Designing a minibinder against nuclear receptor 2C2-associated protein

The target was nuclear receptor 2C2-associated protein from Bilateria, possibly just one domain of it.

Target sequence: MDNHCRVSSVLQRDVKQFGKQFLFDKNEDTCWNSDQGSSQWITIEFPQNVWVSQIHIQFQGGFSSKACILEGCQKDEEFVKIADFYPEDTNAHQRFTFSEQSVHKLKITFTNSTDLFGRIIVYHLDLHGHK

The site was mostly loops, offering acidic E28 and D29, the stretch from Q60 to F63, D89 and N91, and a segment containing L116, F117 and R119. Y123 joined them from a strand. The binder was a 63-residue protein that faced this surface with four strands.

Starting binder: MQIISREEGGEEYISITFPVYVELDRKRRILITFIITLKKDPKDGEWKIISIKIYKREIKVNQ

Computed backbone of the complex, before any changes:
């Protein structure tokens, strides 16, 4: 299952230390660190359409987002909004459930970083649902 | 330790992220993350601390 992940930015462009691969490696010591900026995002493209109904995410407290937008689309179509969700600014694993959607791509936009510099740090991202 | 700076609207800021690892035993550690924000005072040009945030997380050393 090869998903294609993109992120808005990586701190100091140091992909080896802070890159997107650390979102999915299930290692508690590694994380994606965005660079500074007013809006950070993650996109995930699936090799085929999947049904998604839940996001599981773990931030570094202090570098989380008080407001997030989840968007999805079919292949070759524009993103449409699926849901808003509002994480707590902690190190806890958090789960957000929404109406099941069939999507080819997902986008999570972090619109209200708790960091003055707009950084986002994520230790873990997982998407749940059915094929 | 990470240090980054930003200028916004003529104001200058520094953010310091300082991780501290405390070993509980061979399988568990606590990561304490200090986030210190400083702002340059425009009147005297000195850096002043305006925020200190502290977060704790337990880490298991298993893969």

All structures and binding changes here were computed, and none was measured. Each design was built on and compared with the best one so far, which I call the template. Replacements always refer to the binder.

1. I'd call T17->L/I35->K/I59->A a heavy loser for predicted binding. In the template, T17 on the second strand and I35 on the third rested against the target's F63, with I35 also covering G62. I59 on the fourth strand lay against the target's E28. The variant could not be placed reliably, so there were no new contacts to read and no way to divide the blame.

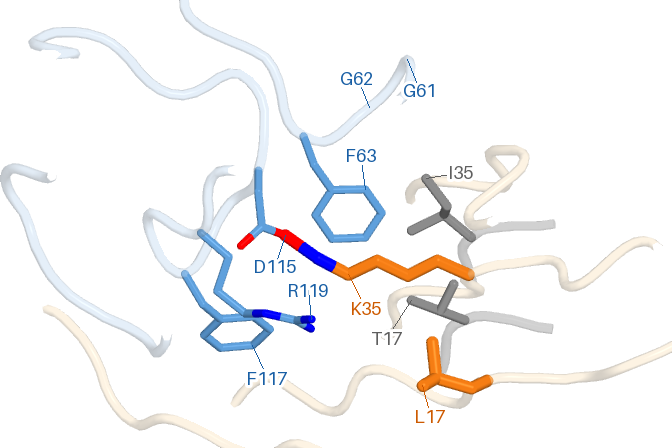
I35->K and T17->L near the target's G62, F63 and F117, with old side chains in gray, new ones in orange and target residues in blue. Dashes in these pictures mark polar contacts in a single prediction; the description keeps to bonds found in a majority of the models.

2. Once I4->V/R29->K/L31->I was introduced, the binder became a tighter binder in the prediction. The smaller V4 on the first strand stayed on the target's F117 but left R119. On the third strand, K29 did not hold the arginine's salt bridge to the target's D29 in this model, and position 31 went from grazing the target's Y123 to grazing D29. These contacts don't explain the gain, and none of the replacements was isolated. All three entered the template.

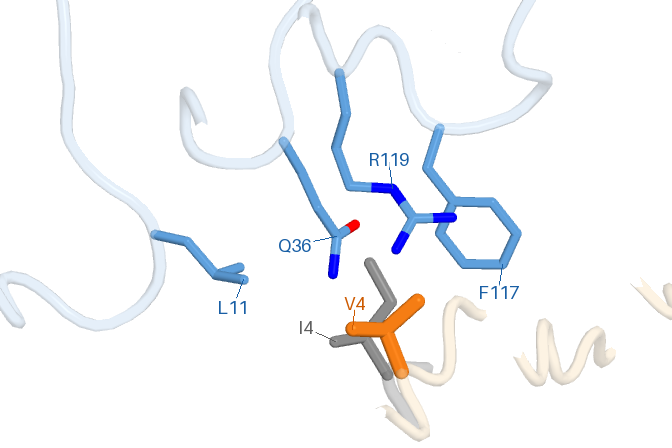
I4->V beside the target's L11, Q36, F117 and R119.

3. The predicted verdict on T17->R/K56->V/I59->L was greatly reduced binding. R17 kept the contact with the target's F63, reached I121 and hydrogen-bonded to Y123. V56 preserved the backbone hydrogen bond to the target's N91, and L59 still met E28. On paper the interface had grown, so the contacts don't account for the loss. Fitting a long, charged arginine into threonine's place may have been costly, but the other replacements could also have been responsible.

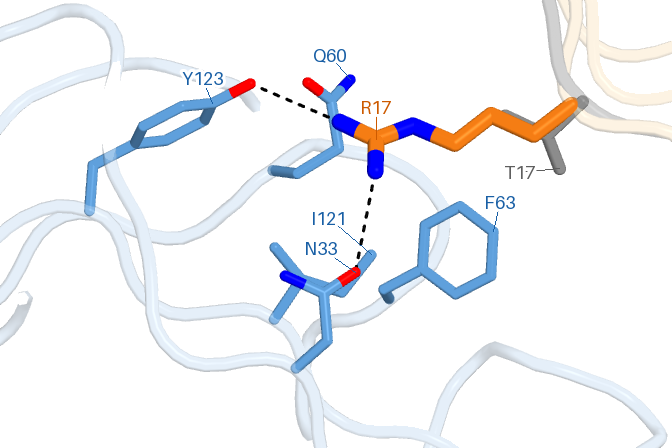
T17->R among the target's Q60, F63, I121 and Y123.

4. When introduced into this binder, R6->M had no appreciable effect on predicted binding. R6, on the first strand, had lain against the target's F117 and hydrogen-bonded to the backbone of L116. Methionine gave up that bond but made nonpolar contact with both residues, which I read as an even trade. The template kept R6.

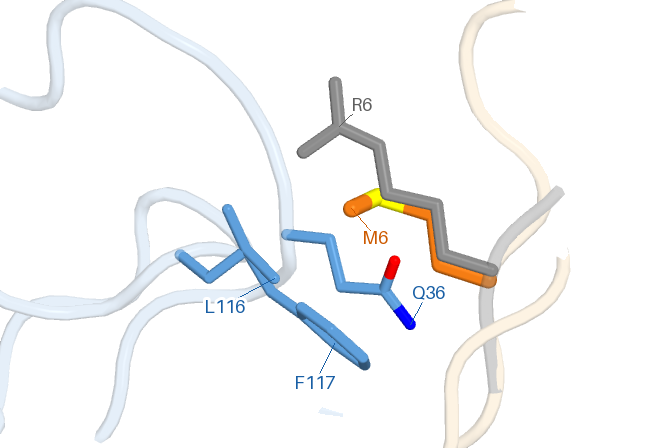
R6->M next to the target's Q36, L116 and F117.

5. Carrying I31->M/I35->F/I59->V, the modelled complex appeared far less stable than the template's, and the binder found no dependable position. I31 had only brushed the target's D29, while I59 had met E28 and I35 had fitted against G62 and F63. A phenyl ring may be too bulky for that last spot, though this design could not separate it from the other changes.

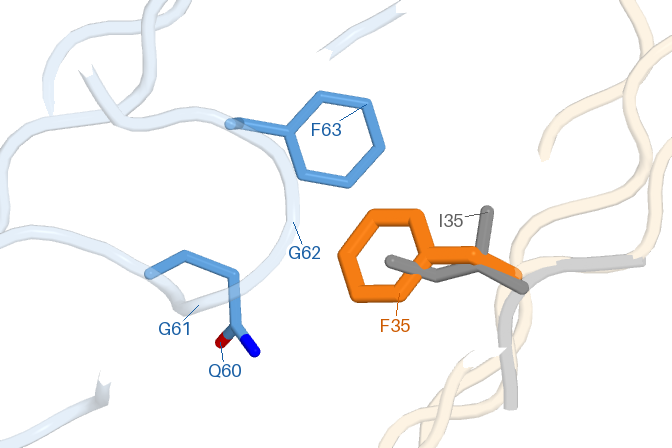
I35->F, with the variant laid onto the template's pose, near the target's Q60, G61, G62 and F63.

6. Following R57->S, the binder was expected to bind much less tightly. From the fourth strand, R57 had hydrogen-bonded to the target's E28 backbone and to Y123, while lying along N91 and Y123. Serine retained only the N91 contact, and the neighboring K56 lost its backbone bond to N91 as well. Arginine's reach apparently tied together parts of the site that a short side chain could not span.

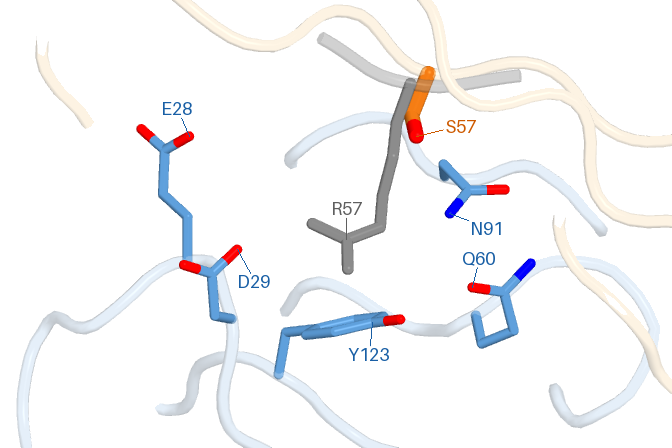
R57->S facing the target's E28, N91 and Y123.

7. I'd call T37->I neutral for predicted binding. This third-strand position only skimmed the target's L116, whether it held threonine or isoleucine. Making a side chain more hydrophobic helps mainly when it gets buried, and this one probably sat too far out. T37 stayed.

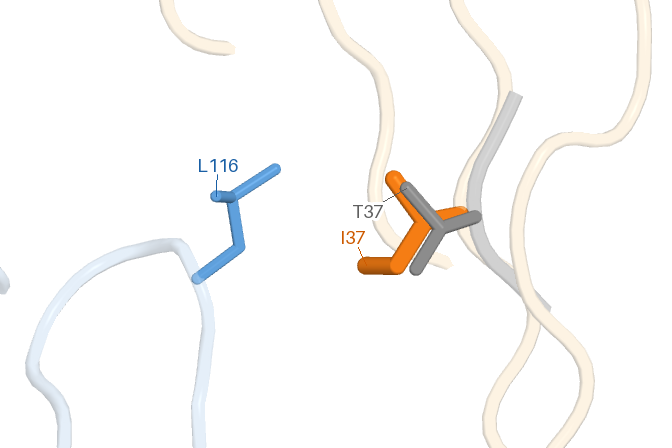
T37->I near the target's L116.

8. Once Y21->V was introduced, the modelled binder became neither tighter nor weaker. Neither side chain at this second-strand position made lasting contact with the target, which likely explains why removing a whole aromatic ring mattered so little. The template was unchanged.

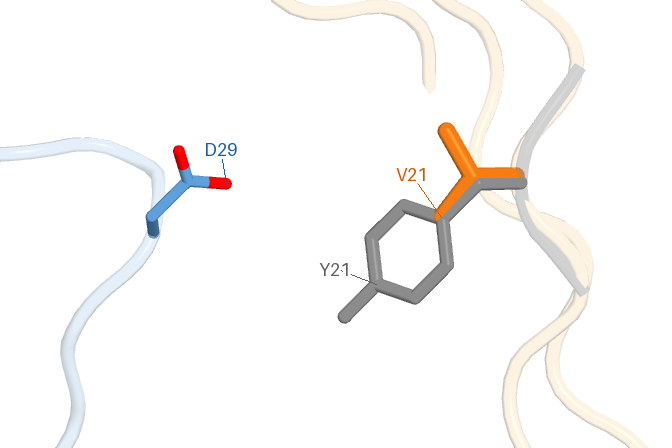
Y21->V with the target's D29 nearby.

9. The computed verdict on R57->T was sharply reduced binding. Like serine, threonine touched the target's N91 but reached neither E28 nor Y123, and the bond from the binder's K56 backbone to N91 disappeared again. Its extra methyl group supplied neither arginine's length nor its hydrogen-bonding tip.

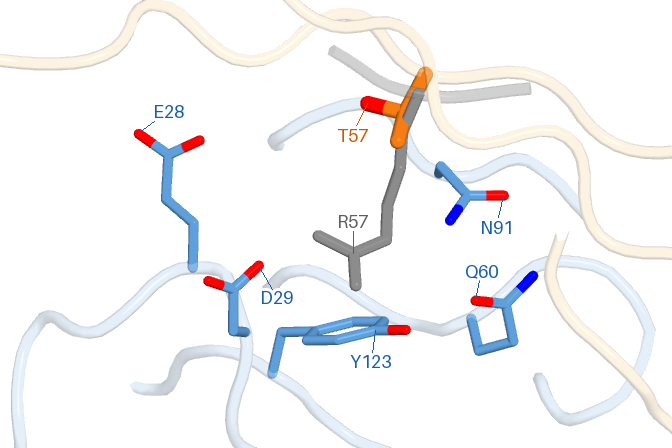
R57->T opposite the target's E28, N91 and Y123.

10. When introduced together, V4->D/R6->W/Y13->F severely impaired predicted binding, leaving no trustworthy placement. The original residues had all gathered around the target's F117, with R6 and the second-strand Y13 also engaging L116. A carboxylate beside that aromatic ring could be unfavorable, and tryptophan could crowd it. Both are guesses, since the replacements arrived as a group.

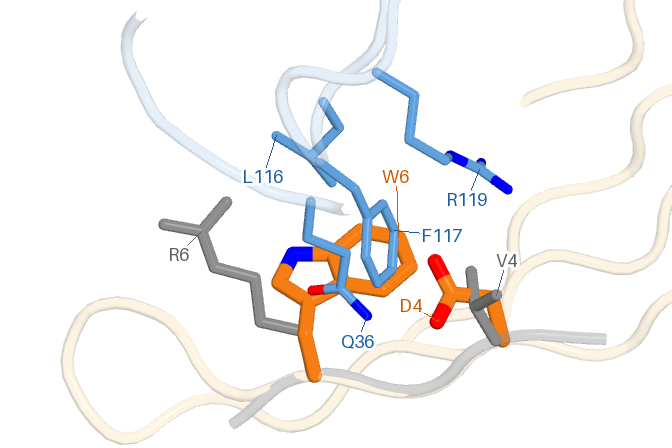
R6->W and V4->D, with the variant laid onto the template's pose, around the target's L116, F117 and R119.

11. Carrying Y55->N, the predicted complex looked much less stable. Y55, on the fourth strand, had lain across the target's G61, G62 and D89, hydrogen-bonding to the G62 backbone and to D89. Asparagine reached only G61, where it bonded to the backbone. Glycines leave a loop's backbone exposed for a flat ring to cover, and I infer that a small amide could replace neither that coverage nor the hydroxyl's reach.

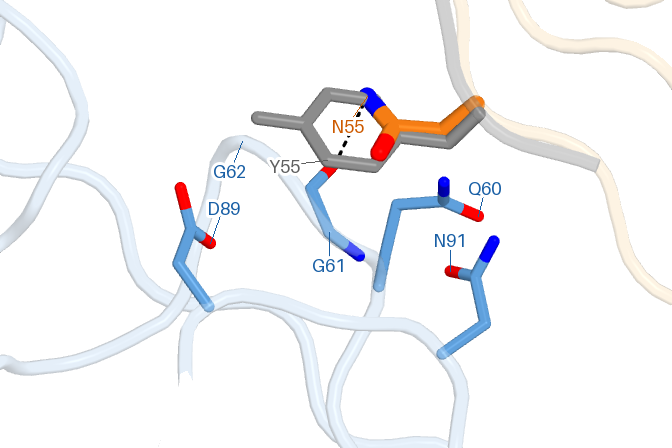
Y55->N against the target's G61, G62 and D89.

12. Following R57->P, the binder was predicted to hold the target far less tightly, and its position became uncertain. Proline has nothing with which to reproduce arginine's bonds to the target's E28 and Y123. It also lacks a backbone NH and fits poorly within strands, so it may have disturbed the fourth strand too.

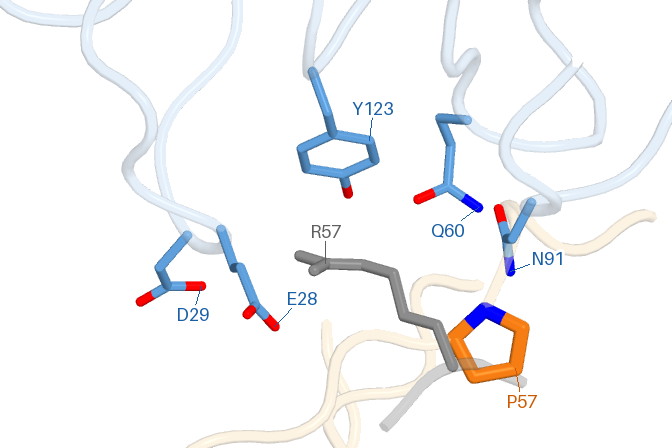
R57->P, with the variant laid onto the template's pose, near the target's E28, N91 and Y123.

13. I'd call I59->A a winner for predicted binding. Alanine met the target's E28 just as isoleucine had, so the contacts alone don't show why. Possibly a methyl group sat more comfortably beside the charged glutamate than a large hydrophobic branch did. A59 joined the template. It had also been in design 1, which suggested that its companions had caused the trouble there.

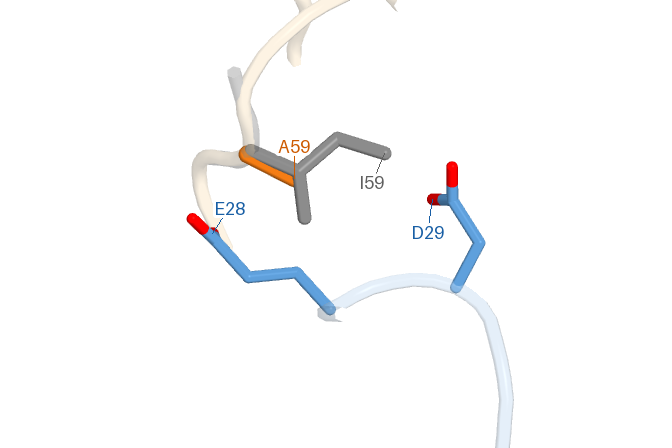
I59->A beside the target's E28 and D29.

14. Once T17->L was introduced alone, the modelled binder became a much weaker one. It adopted a different pose, in which L17 touched the target's L11 instead of F63. Leucine might seem a natural partner for phenylalanine, but compact, beta-branched threonine suits a strand and may simply have fitted the available space better.

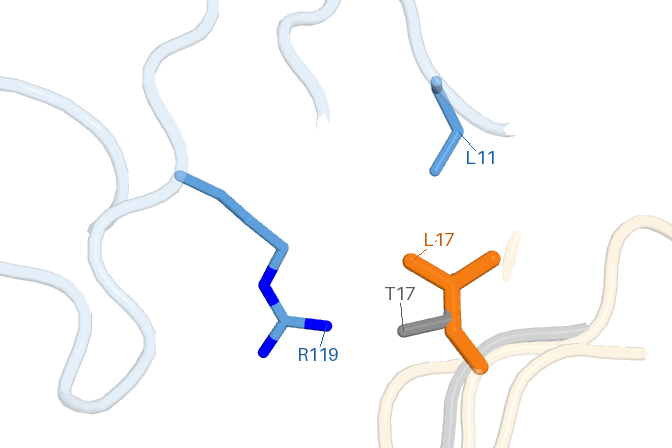
T17->L, with the old binder laid onto the new pose, near the target's L11 and R119.

15. The verdict on I35->K was a large drop in predicted binding. Lysine still touched the target's F63, bonded to the G62 backbone and formed a salt bridge with D115, while the binder's Q2 gained bonds to N33 and R119. However, the binder's S15, K53 and Y55 lost their hydrogen bonds to the target's R119, T114 backbone and G62 backbone, respectively. The new polar contacts apparently could not make up for those bonds and isoleucine's nonpolar fit.

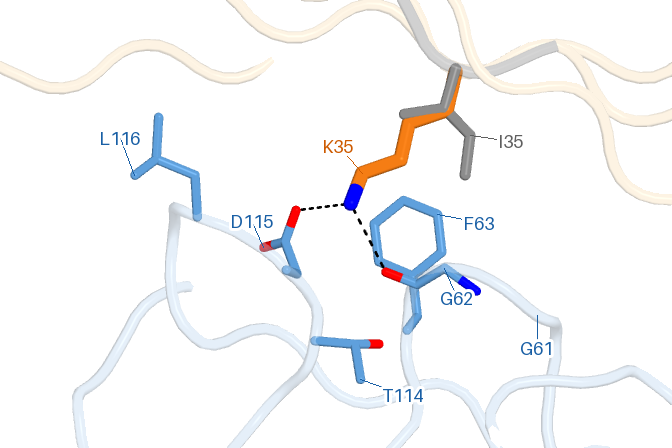
I35->K among the target's G62, F63, T114 and D115.

16. When introduced into this binder, W47->F left predicted binding about the same. Position 47, on the fourth strand, had no persistent target contact with either ring, so the swap presumably changed little that the target could sense. W47 was retained.

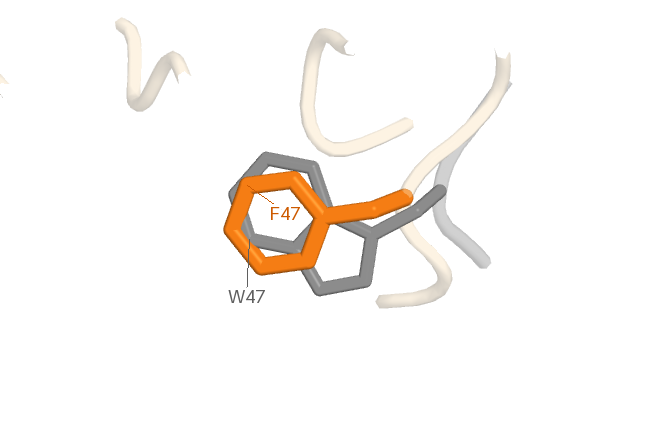
W47->F, with no target residue close enough to be drawn.

17. Carrying T17->L/I35->K/K56->P, the computed complex appeared less stable than the template's. L17 stayed on the target's F63 this time, and K35 again paired with D115, with the same bonds gained at the binder's Q2 and lost at S15, K53 and Y55. P56 kept the backbone bond to the target's N91, and the Y55 backbone added another. The loss was milder than with L17 or K35 alone, so the effects did not simply add up.

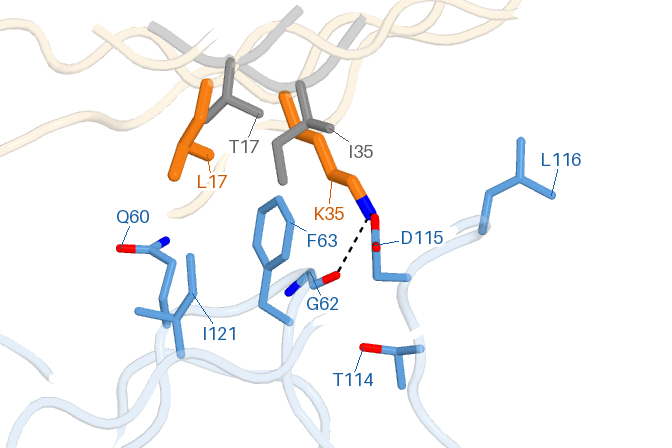
I35->K and T17->L near the target's G62, F63 and D115.

18. Following K56->P alone, the binder was expected to bind much less tightly. The backbone bond to the target's N91 survived, but the binder's adjacent Y55 lost its bond to the G62 backbone. Proline's rigidity may have shifted the tyrosine. That bond was also missing in the milder design 17, so it was probably only part of the story.

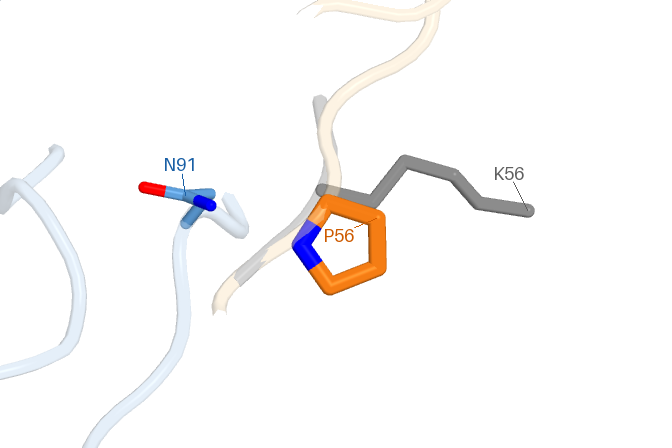
K56->P next to the target's N91.

19. I'd call R57->D a heavy loser for predicted binding. Aspartate hydrogen-bonded to the target's N91 but missed E28 and Y123. The binder's T33 gained a bond to Q60, while Y55 and K56 lost theirs to G62 and N91. The binder's K29 also lost the salt bridge to the target's D29 that it made in this template. Short reach again seemed the main problem, perhaps compounded by a negative charge near the acidic E28 and D29.

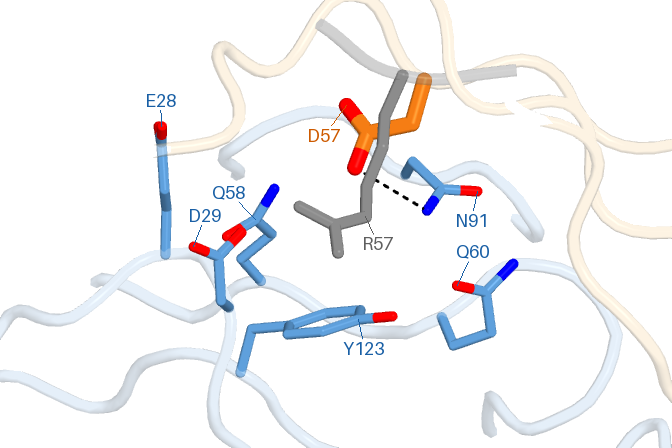
R57->D among the target's E28, D29, N91 and Y123.

The best design overall was design 13, carrying I4->V/R29->K/L31->I/I59->A. It was predicted to bind better than the starting binder, with a confidently modelled interface.

Final binder: MQIVSREEGGEEYISITFPVYVELDRKRKIIITFIITLKKDPKDGEWKIISIKIYKREAKVNQ

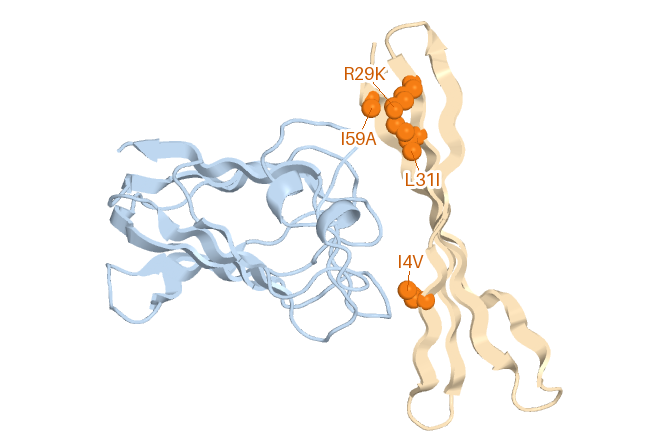
The whole final complex, with the target in pale blue, the binder in pale orange and the side chains that differ from the start as orange spheres.

The predictions favored keeping two large side chains on the binder's fourth strand. Position 57 needed arginine's length and hydrogen-bond donors to link the target's E28 backbone with Y123, and position 55 favored tyrosine over the target's G61, G62 and D89. Nearby, the binder's K56 backbone held N91, K53 held the T114 backbone, and small alanine was preferred to isoleucine at 59.

Against the target's F63, the models favored compact, beta-branched T17 and I35. The target's F117 was surrounded by the binder's V4, R6, Y13 and S15, and methionine served about equally well at 6. In the final model, the binder's V4 and S15 both reached the target's R119, and K29 paired with D29. Peripheral binder positions 21, 37 and 47 tolerated the replacements tried without gaining anything.

The predictions argued against short side chains at 55 or 57, proline at 56 or 57, leucine at 17 and lysine at 35. New hydrogen bonds or salt bridges were no sign of progress when they came at the expense of the contacts already holding these loops.